User: The target is the dinitrogenase iron-molybdenum cofactor biosynthesis domain-containing protein.

Target sequence: MKITFASTDGVHINDHFGWCKCFYMYELQDDAFVFVKALDSSQEIIEEVDKLTYKIESLQDTNILCASHIGPRASLMVKGSGIFVLQASSENEPIASLLEKLLTLKNTNPPLWMQRFLHAPSSYNCR

Starting minibinder: SELAAHLRELRRFEPDFGNVELHYLSALQEGDEESARELRPKYRRMRREHRAYRRRARELEREVAAQ

Computed backbone of the complex, before any changes:
């Protein structure tokens, strides 16, 4: 299960999906999230659909996207690509805090959407 | 087809419910009664909607299999 965050500082979930320049990818390995890599998304693109397509391609094999904000069109496009969309509880929520919430939920009562990602490849392979 | 359209709607809805579910259940786990109280009506409503979406999907799948 791979979760990717829109962040300006790599610490807080404080960025907007449509405008962020960097994403931070984590992968669940056994019972801990491990940082995988920062994903560049800094290319300037004027046309809105092309920009959103580029941003979605920047997510690579992400299963779950988490941002502070995502616009309605972007949200539909991300969901249409098979990526699960979560929103931070606030613009100051630490990445570590959301990861702990996911671990706790996995270990106590995993919801149906989470169970799908615990045994499946990345969203890139879900059509 | 009606099944395909319904599955698209379900796929759009599930992350919205999943987001509310995550924050509601986390509030309960952390003992944050204020957040839990604020989220509970939305959580219960969306849980009912999610169950209805899944029930309808099963009905449509059965109709397709019978053809």
């Amino acid at each position: 299960m791979k979760i990717t965050f829109a962040s300006t500082d790599g610490v807080h979930i404080n960025d907007h999906f449509g405008w962020c320049k960097c994403f931070y990818m984590y992968e669940l390995q056994d019972d801990a999230f491990v940082f995988v890599k920062a994903l560049d998304s800094s290319q300037e693109i004027i046309e809105e659909v092309d920009k959103l397509t580029y941003k979605i391609e920047s997510l690579q094999d992400t299963n779950i996207l988490c941002a502070s904000h995502i616009g309605p069109r972007a949200s539909l496009m991300v969901k249409g690509s098979g990526i699960f969309v979560l929103q931070a509880s606030s613009e100051n929520e630490p990445i570590a805090s959301l990861l702990e919430k996911l671990l706790t939920l996995k270990n106590t009562n995993p919801p149906l959407w989470m169970q799908r990602f615990l045994h499946a490849p990345s969203s890139y392979n879900c059509r | 087809s009606e099944l395909a359209a319904h599955l698209r709607e379900l796929r759009r809805f599930e992350p919205d419910f999943g987001n509310v579910e995550l924050h509601y259940l986390s509030a309960l786990q952390e003992g944050d009664e204020e957040s839990a109280r604020e989220l509970r009506p939305k959580y219960r409503r969306m849980r009912r909607e999610h169950r209805a979406y899944r029930r309808r999907a099963r009905e449509l799948e059965r109709e397709v299999a019978a053809q």

Expert: All structures and binding changes here are computed predictions, not measurements.

User: In round one, is binding to the target worse or better with R11Q/D16R?

Expert: Better, by prediction, so both mutations are kept. Binder R11 only grazes target K79, whereas Q11 rests against target L76 and makes a backbone hydrogen bond to S75. Binder position 16 trades a salt bridge with target K79 for packing on Q87. The pose shifts, and binder E14 takes over that salt bridge, which may offset the loss. Neither mutation can be credited alone.

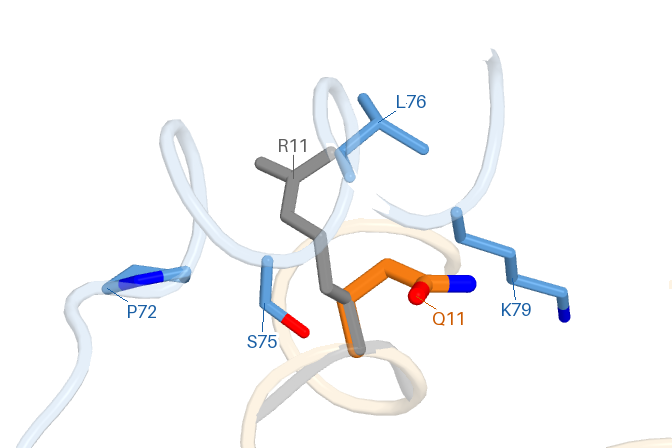
R11Q near target P72, S75, L76 and K79, with the old binder overlaid on the new pose, the old side chain gray, the new orange and target residues blue. Dashes in these pictures mark polar contacts in a single prediction; the text goes by what most predictions agree on, which may be fewer bonds.

User: Relative to the best design so far, is Q11E/P15N a tighter or a looser binder?

Expert: Much looser in the model, so it is dropped. Binder P15 sits against target V85, L86 and Q87, sharing a backbone-to-backbone hydrogen bond with Q87. N15 bonds to the target's V85 backbone instead, and binder E11 leaves target S75 and L76. The binder shifts and loses its salt bridge to target K79, and its new hydrogen bonds apparently do not compensate.

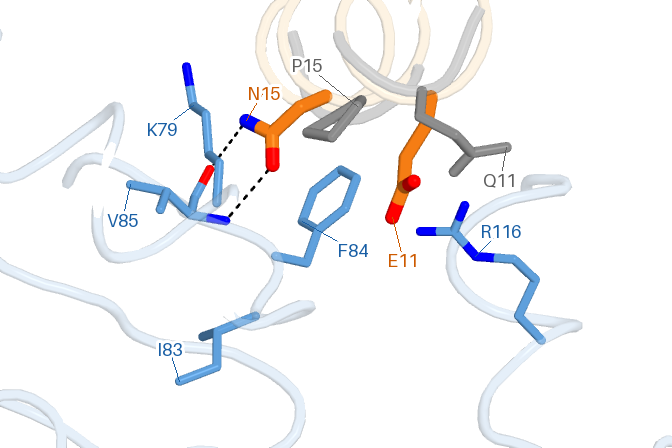
Q11E/P15N near target K79, F84, V85 and R116, with the old binder overlaid on the new pose.

User: My colleague thinks Q11S/P15L binds more poorly than the best design so far. Is that true?

Expert: Yes, predicted binding is far poorer. The variant cannot be placed reliably, so its contacts are unknown. Serine may be too short to reach target L76, or leucine may fit poorly where the compact proline meets the target's V85 to Q87 strand.

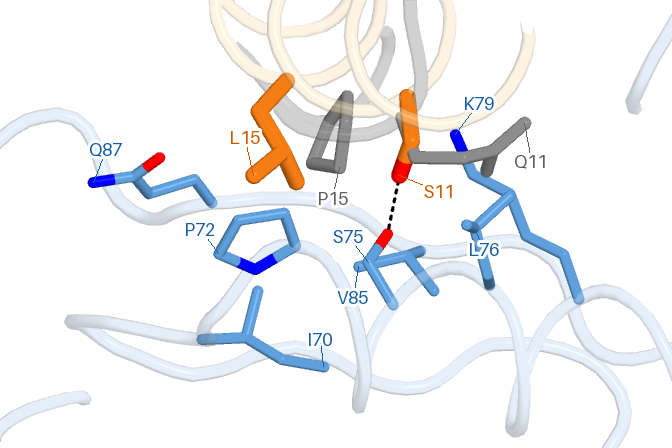
Q11S/P15L with target S75, L76, V85 and Q87.

User: Does R12K/N19D make the binder stick better?

Expert: No, it makes predicted binding much worse. Binder K12 touches target P72 as arginine does. Binder D19 keeps asparagine's packing on target Q87 and A88 and adds hydrogen bonding to S89, but brings a negative charge close to target E93. Repulsion is a plausible cause, though the two mutations are not separated.

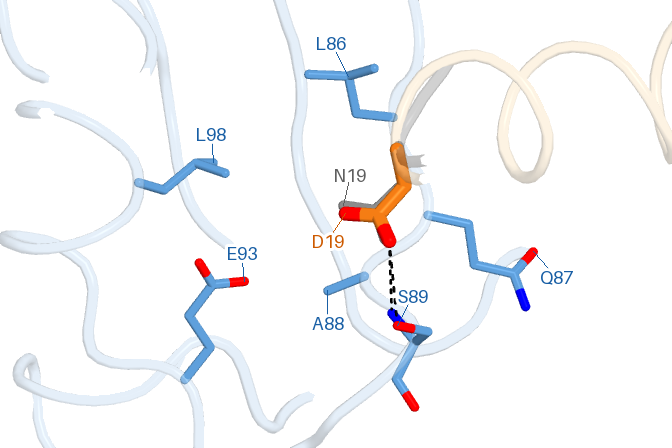
N19D with target Q87, A88, S89 and E93.

User: Is binding worse or better with E14Q/P15Y?

Expert: Far worse, as computed, and no dependable pose emerges. Neutral glutamine cannot keep binder E14's salt bridge to target K79, and tyrosine may crowd the target strand where binder P15 sits. Either could be responsible.

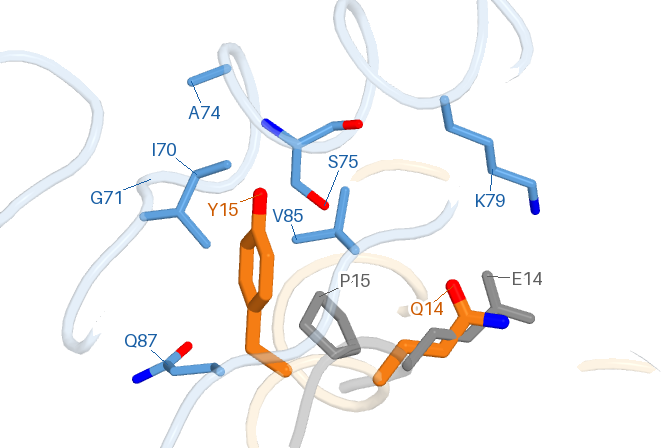
E14Q/P15Y overlaid on the earlier pose, near target I70, K79, V85 and Q87.

User: Is L22Y tighter or looser than the best design so far?

Expert: It is predicted to be much looser. Binder L22 nestles among target L98, K101, L102 and L105, a largely hydrophobic helix face. Y22 loses target L98 and reaches L86 and W113. The pose moves, and binder Q11 comes away from target S75 and L76. This suggests that the larger ring fits only by displacing the binder.

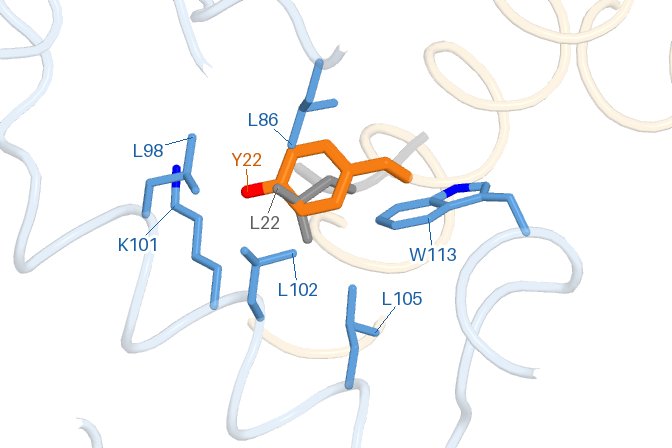
L22Y among target L86, L98, K101, L102, L105 and W113.

User: Does L25E weaken binding, as my colleague suspects?

Expert: Yes, the model expects a large loss and finds no trustworthy pose. Binder L25 lies against target L105, so glutamate probably puts a charge where the target offers a nonpolar partner.

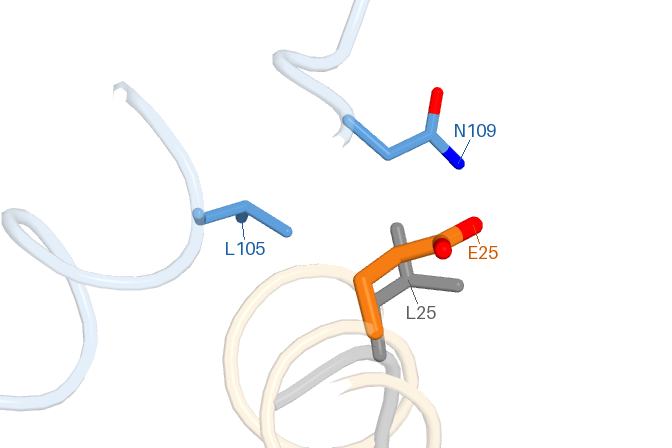
L25E beside target L105 and N109.

User: Does E30D help the binder hold on?

Expert: No, computed binding is far worse. Binder E30 merely brushes target T104, and D30 is just as marginal against target K101. Binder N19 loses its packing on target A88, but these small changes do not explain so large a drop.

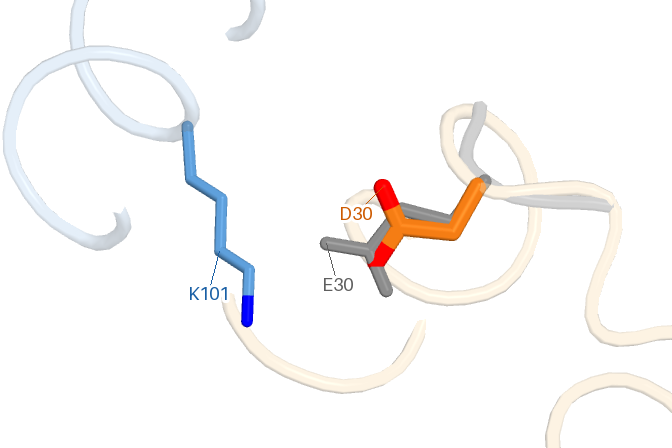
E30D near target K101, with the old binder overlaid on the new pose.

User: Is binding worse or better with Q11H?

Expert: Better in the model, and this becomes the best design so far. Binder H11 retains glutamine's packing on target L76 and backbone hydrogen bond to S75, and also lies against target P72. The flat histidine ring probably covers this nonpolar patch more fully than a flexible glutamine.

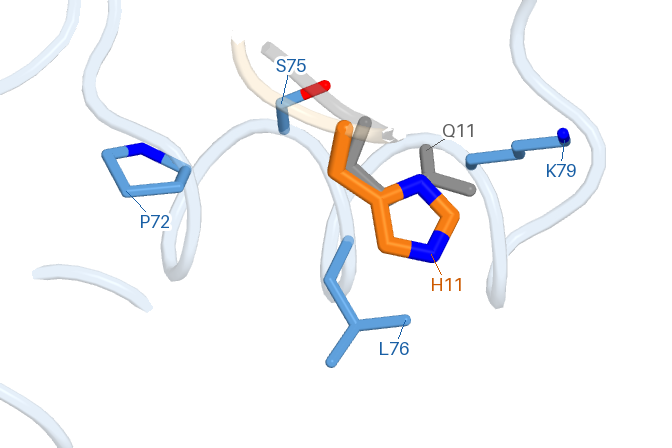
Q11H with target P72, S75, L76 and K79.

User: Against that design, is Q29D tighter or looser?

Expert: Neither; predicted affinity is about the same, and Q29 stays. The shorter binder D29 keeps the contact with target L105 and the hydrogen bond to T108, but no longer packs against T108 or N109. Binder L25 gains target P111 while binder L22 loses target K101, so the changes may roughly cancel.

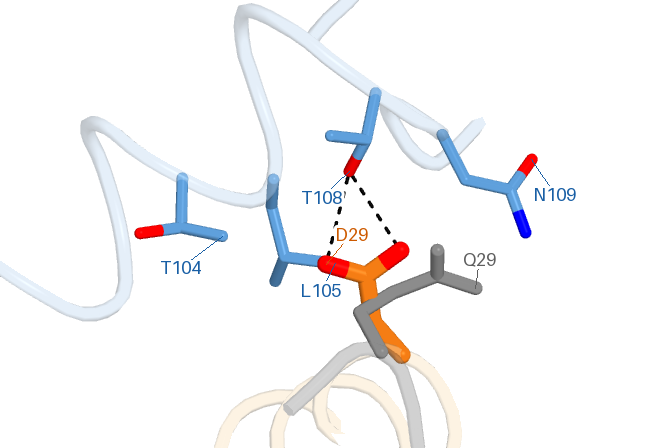
Q29D with target T104, L105, T108 and N109.

User: My colleague expects E30Y to bind more poorly. Does it?

Expert: Yes, far more poorly by prediction, with no reliable placement. Binder E30 hardly touches target K101 and T104, so contacts again leave the result unexplained. Charge loss cannot be the whole story at this position, since aspartate keeps the charge and also fares badly.

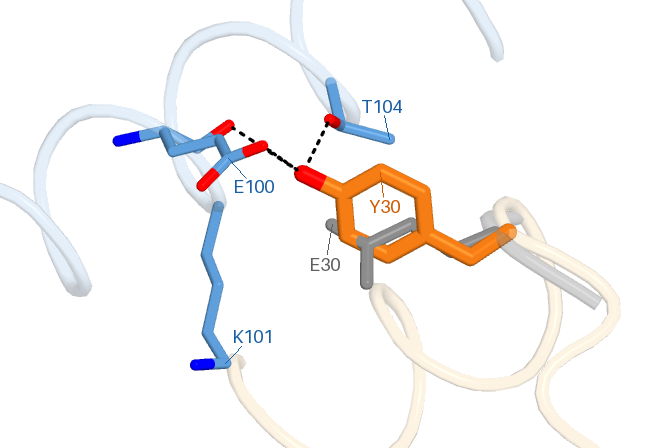
E30Y near target E100, K101 and T104.

User: Does E21D/Q29M make the binder stick better?

Expert: No, modelled binding is much worse, and the pose is uncertain. Binder E21 hydrogen bonds to target W113, which the shorter aspartate may not reach. Methionine is a poor substitute in binder Q29's hydrogen bond to target T108, a bond that the tolerated Q29D preserves. Either loss could matter.

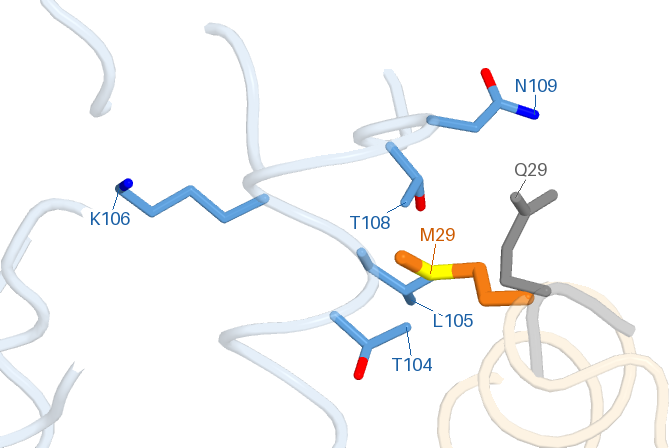
Q29M overlaid on the earlier pose, near target L105, T108 and N109.

User: Is binding worse or better with H11K/P15V?

Expert: The prediction is far worse, without a credible pose. Lysine removes the binder's ring from target P72 and L76. Valine remains hydrophobic but lacks the constrained backbone of binder P15, which in the best design so far meets target I70 as well as the strand. Proline's shape may matter, although this round does not isolate it.

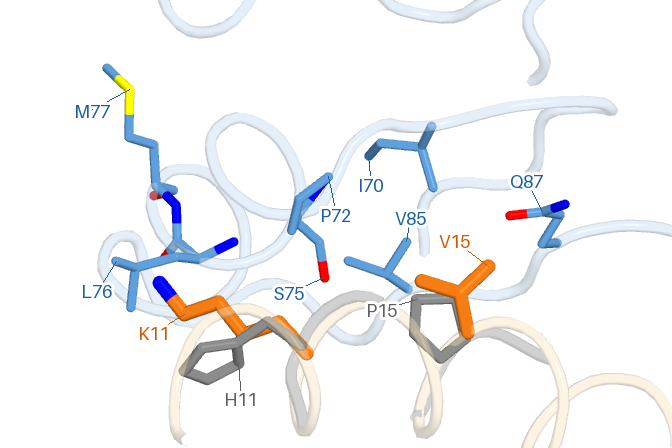
H11K/P15V overlaid on the earlier pose, near target I70, P72, L76 and V85.

User: Is H11Q/N19V a tighter or a looser binder?

Expert: Much looser, as computed, and its position on the target is unresolved. Glutamine at binder position 11 supports a defined pose in round one, and this variant differs from that design only by N19V, which points to valine. Its branched, nonpolar side chain may suit the binder helix, or target Q87 and A88, less well than asparagine does.

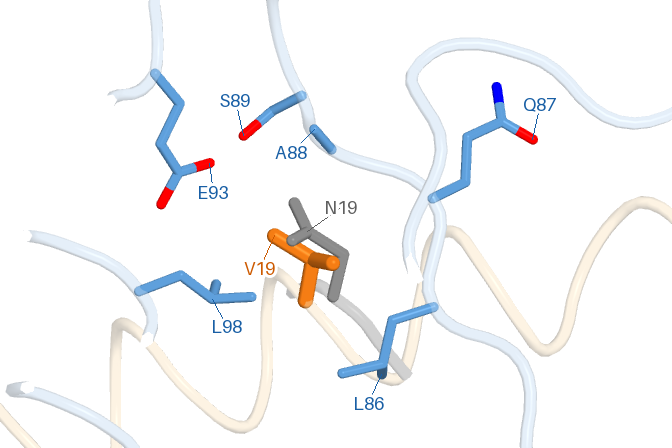
N19V with target L86, Q87, A88 and S89.

User: Is R8T a poorer binder, as my colleague believes?

Expert: No, predicted binding is comparable, and R8 stays. Both arginine and threonine touch target P72, which suggests that this contact needs neither length nor positive charge.

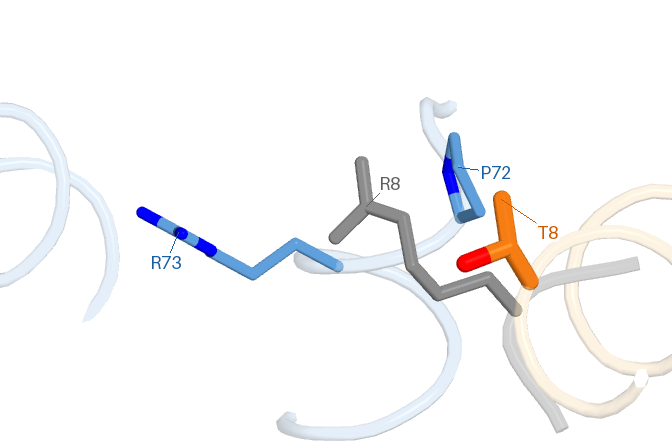
R8T beside target P72 and R73.

User: Does R8P/R16T improve binding?

Expert: No, it is expected to make binding worse. Binder P8 has no stable target contact to replace arginine's with P72, while binder T16 still meets target Q87. Proline may also disturb the binder helix here, but a cost from R16T cannot be excluded.

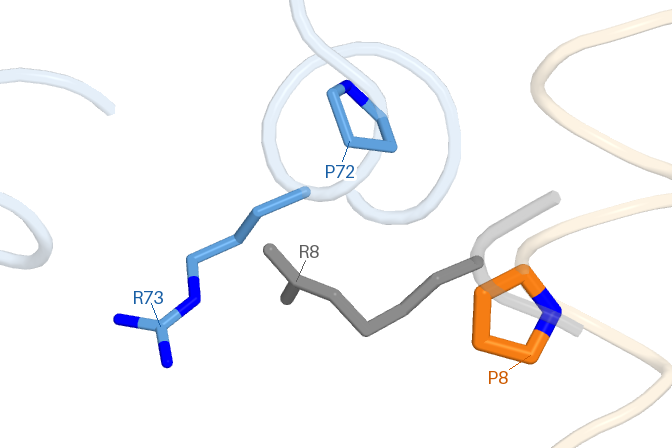
R8P beside target P72 and R73.

User: Is binding worse or better with P15W/N19F?

Expert: Far worse, according to the model. Binder W15 keeps the backbone hydrogen bond with target Q87 but leaves I70 and L86 for S75, K79 and F84. Binder F19 spreads beyond target Q87 and A88 onto L86, S89 and L98. Meanwhile binder R8 and H11 lose target P72, and H11 loses its bond to target S75. The bulky rings seem to gain local contacts at their neighbours' expense.

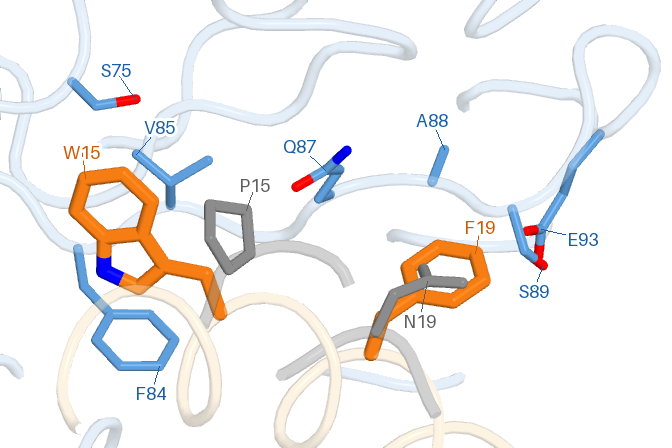
P15W/N19F with target S75, F84, V85, Q87, A88 and S89.

User: Which design is best overall?

Expert: The one from round nine, which carries R11H/D16R relative to the start. It is predicted to bind far better than the starting design, with a confidently modelled interface.

Final sequence: SELAAHLRELHRFEPRFGNVELHYLSALQEGDEESARELRPKYRRMRREHRAYRRRARELEREVAAQ

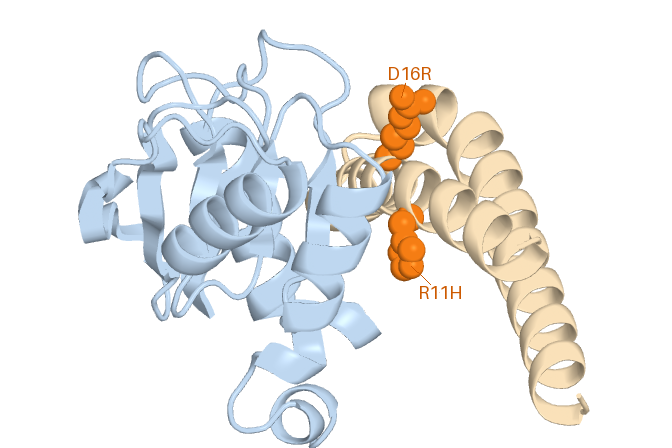
The whole final complex, with the target pale blue, the binder pale orange and the side chains that differ from the start as orange spheres.

User: What does this target want from a binder?

Expert: The predictions favor one binder helix spanning three neighbouring parts of the target. At the first, they favor a histidine at binder position 11 against target P72 and L76, with an acidic E14 paired with target K79. Along the target's V85 to Q87 strand, they favor the binder's compact P15 and neutral, polar N19, with R16 alongside, although positions 14, 15 and 16 never change alone. On the target helix running from L98 to T108, they favor leucines at binder positions 22 and 25 and a hydrogen-bonding glutamine or aspartate at 29, while binder E21 reaches nearby target W113.

Binder position 8 accepts arginine or threonine, and E30 is best retained despite its slight contact. The predictions argue against aromatic bulk at binder position 22, negative charge at 25 and valine at 19. Less certainly, because the mutations come in pairs, they also argue against replacing binder P15, putting proline at position 8, or placing an acid beside target E93.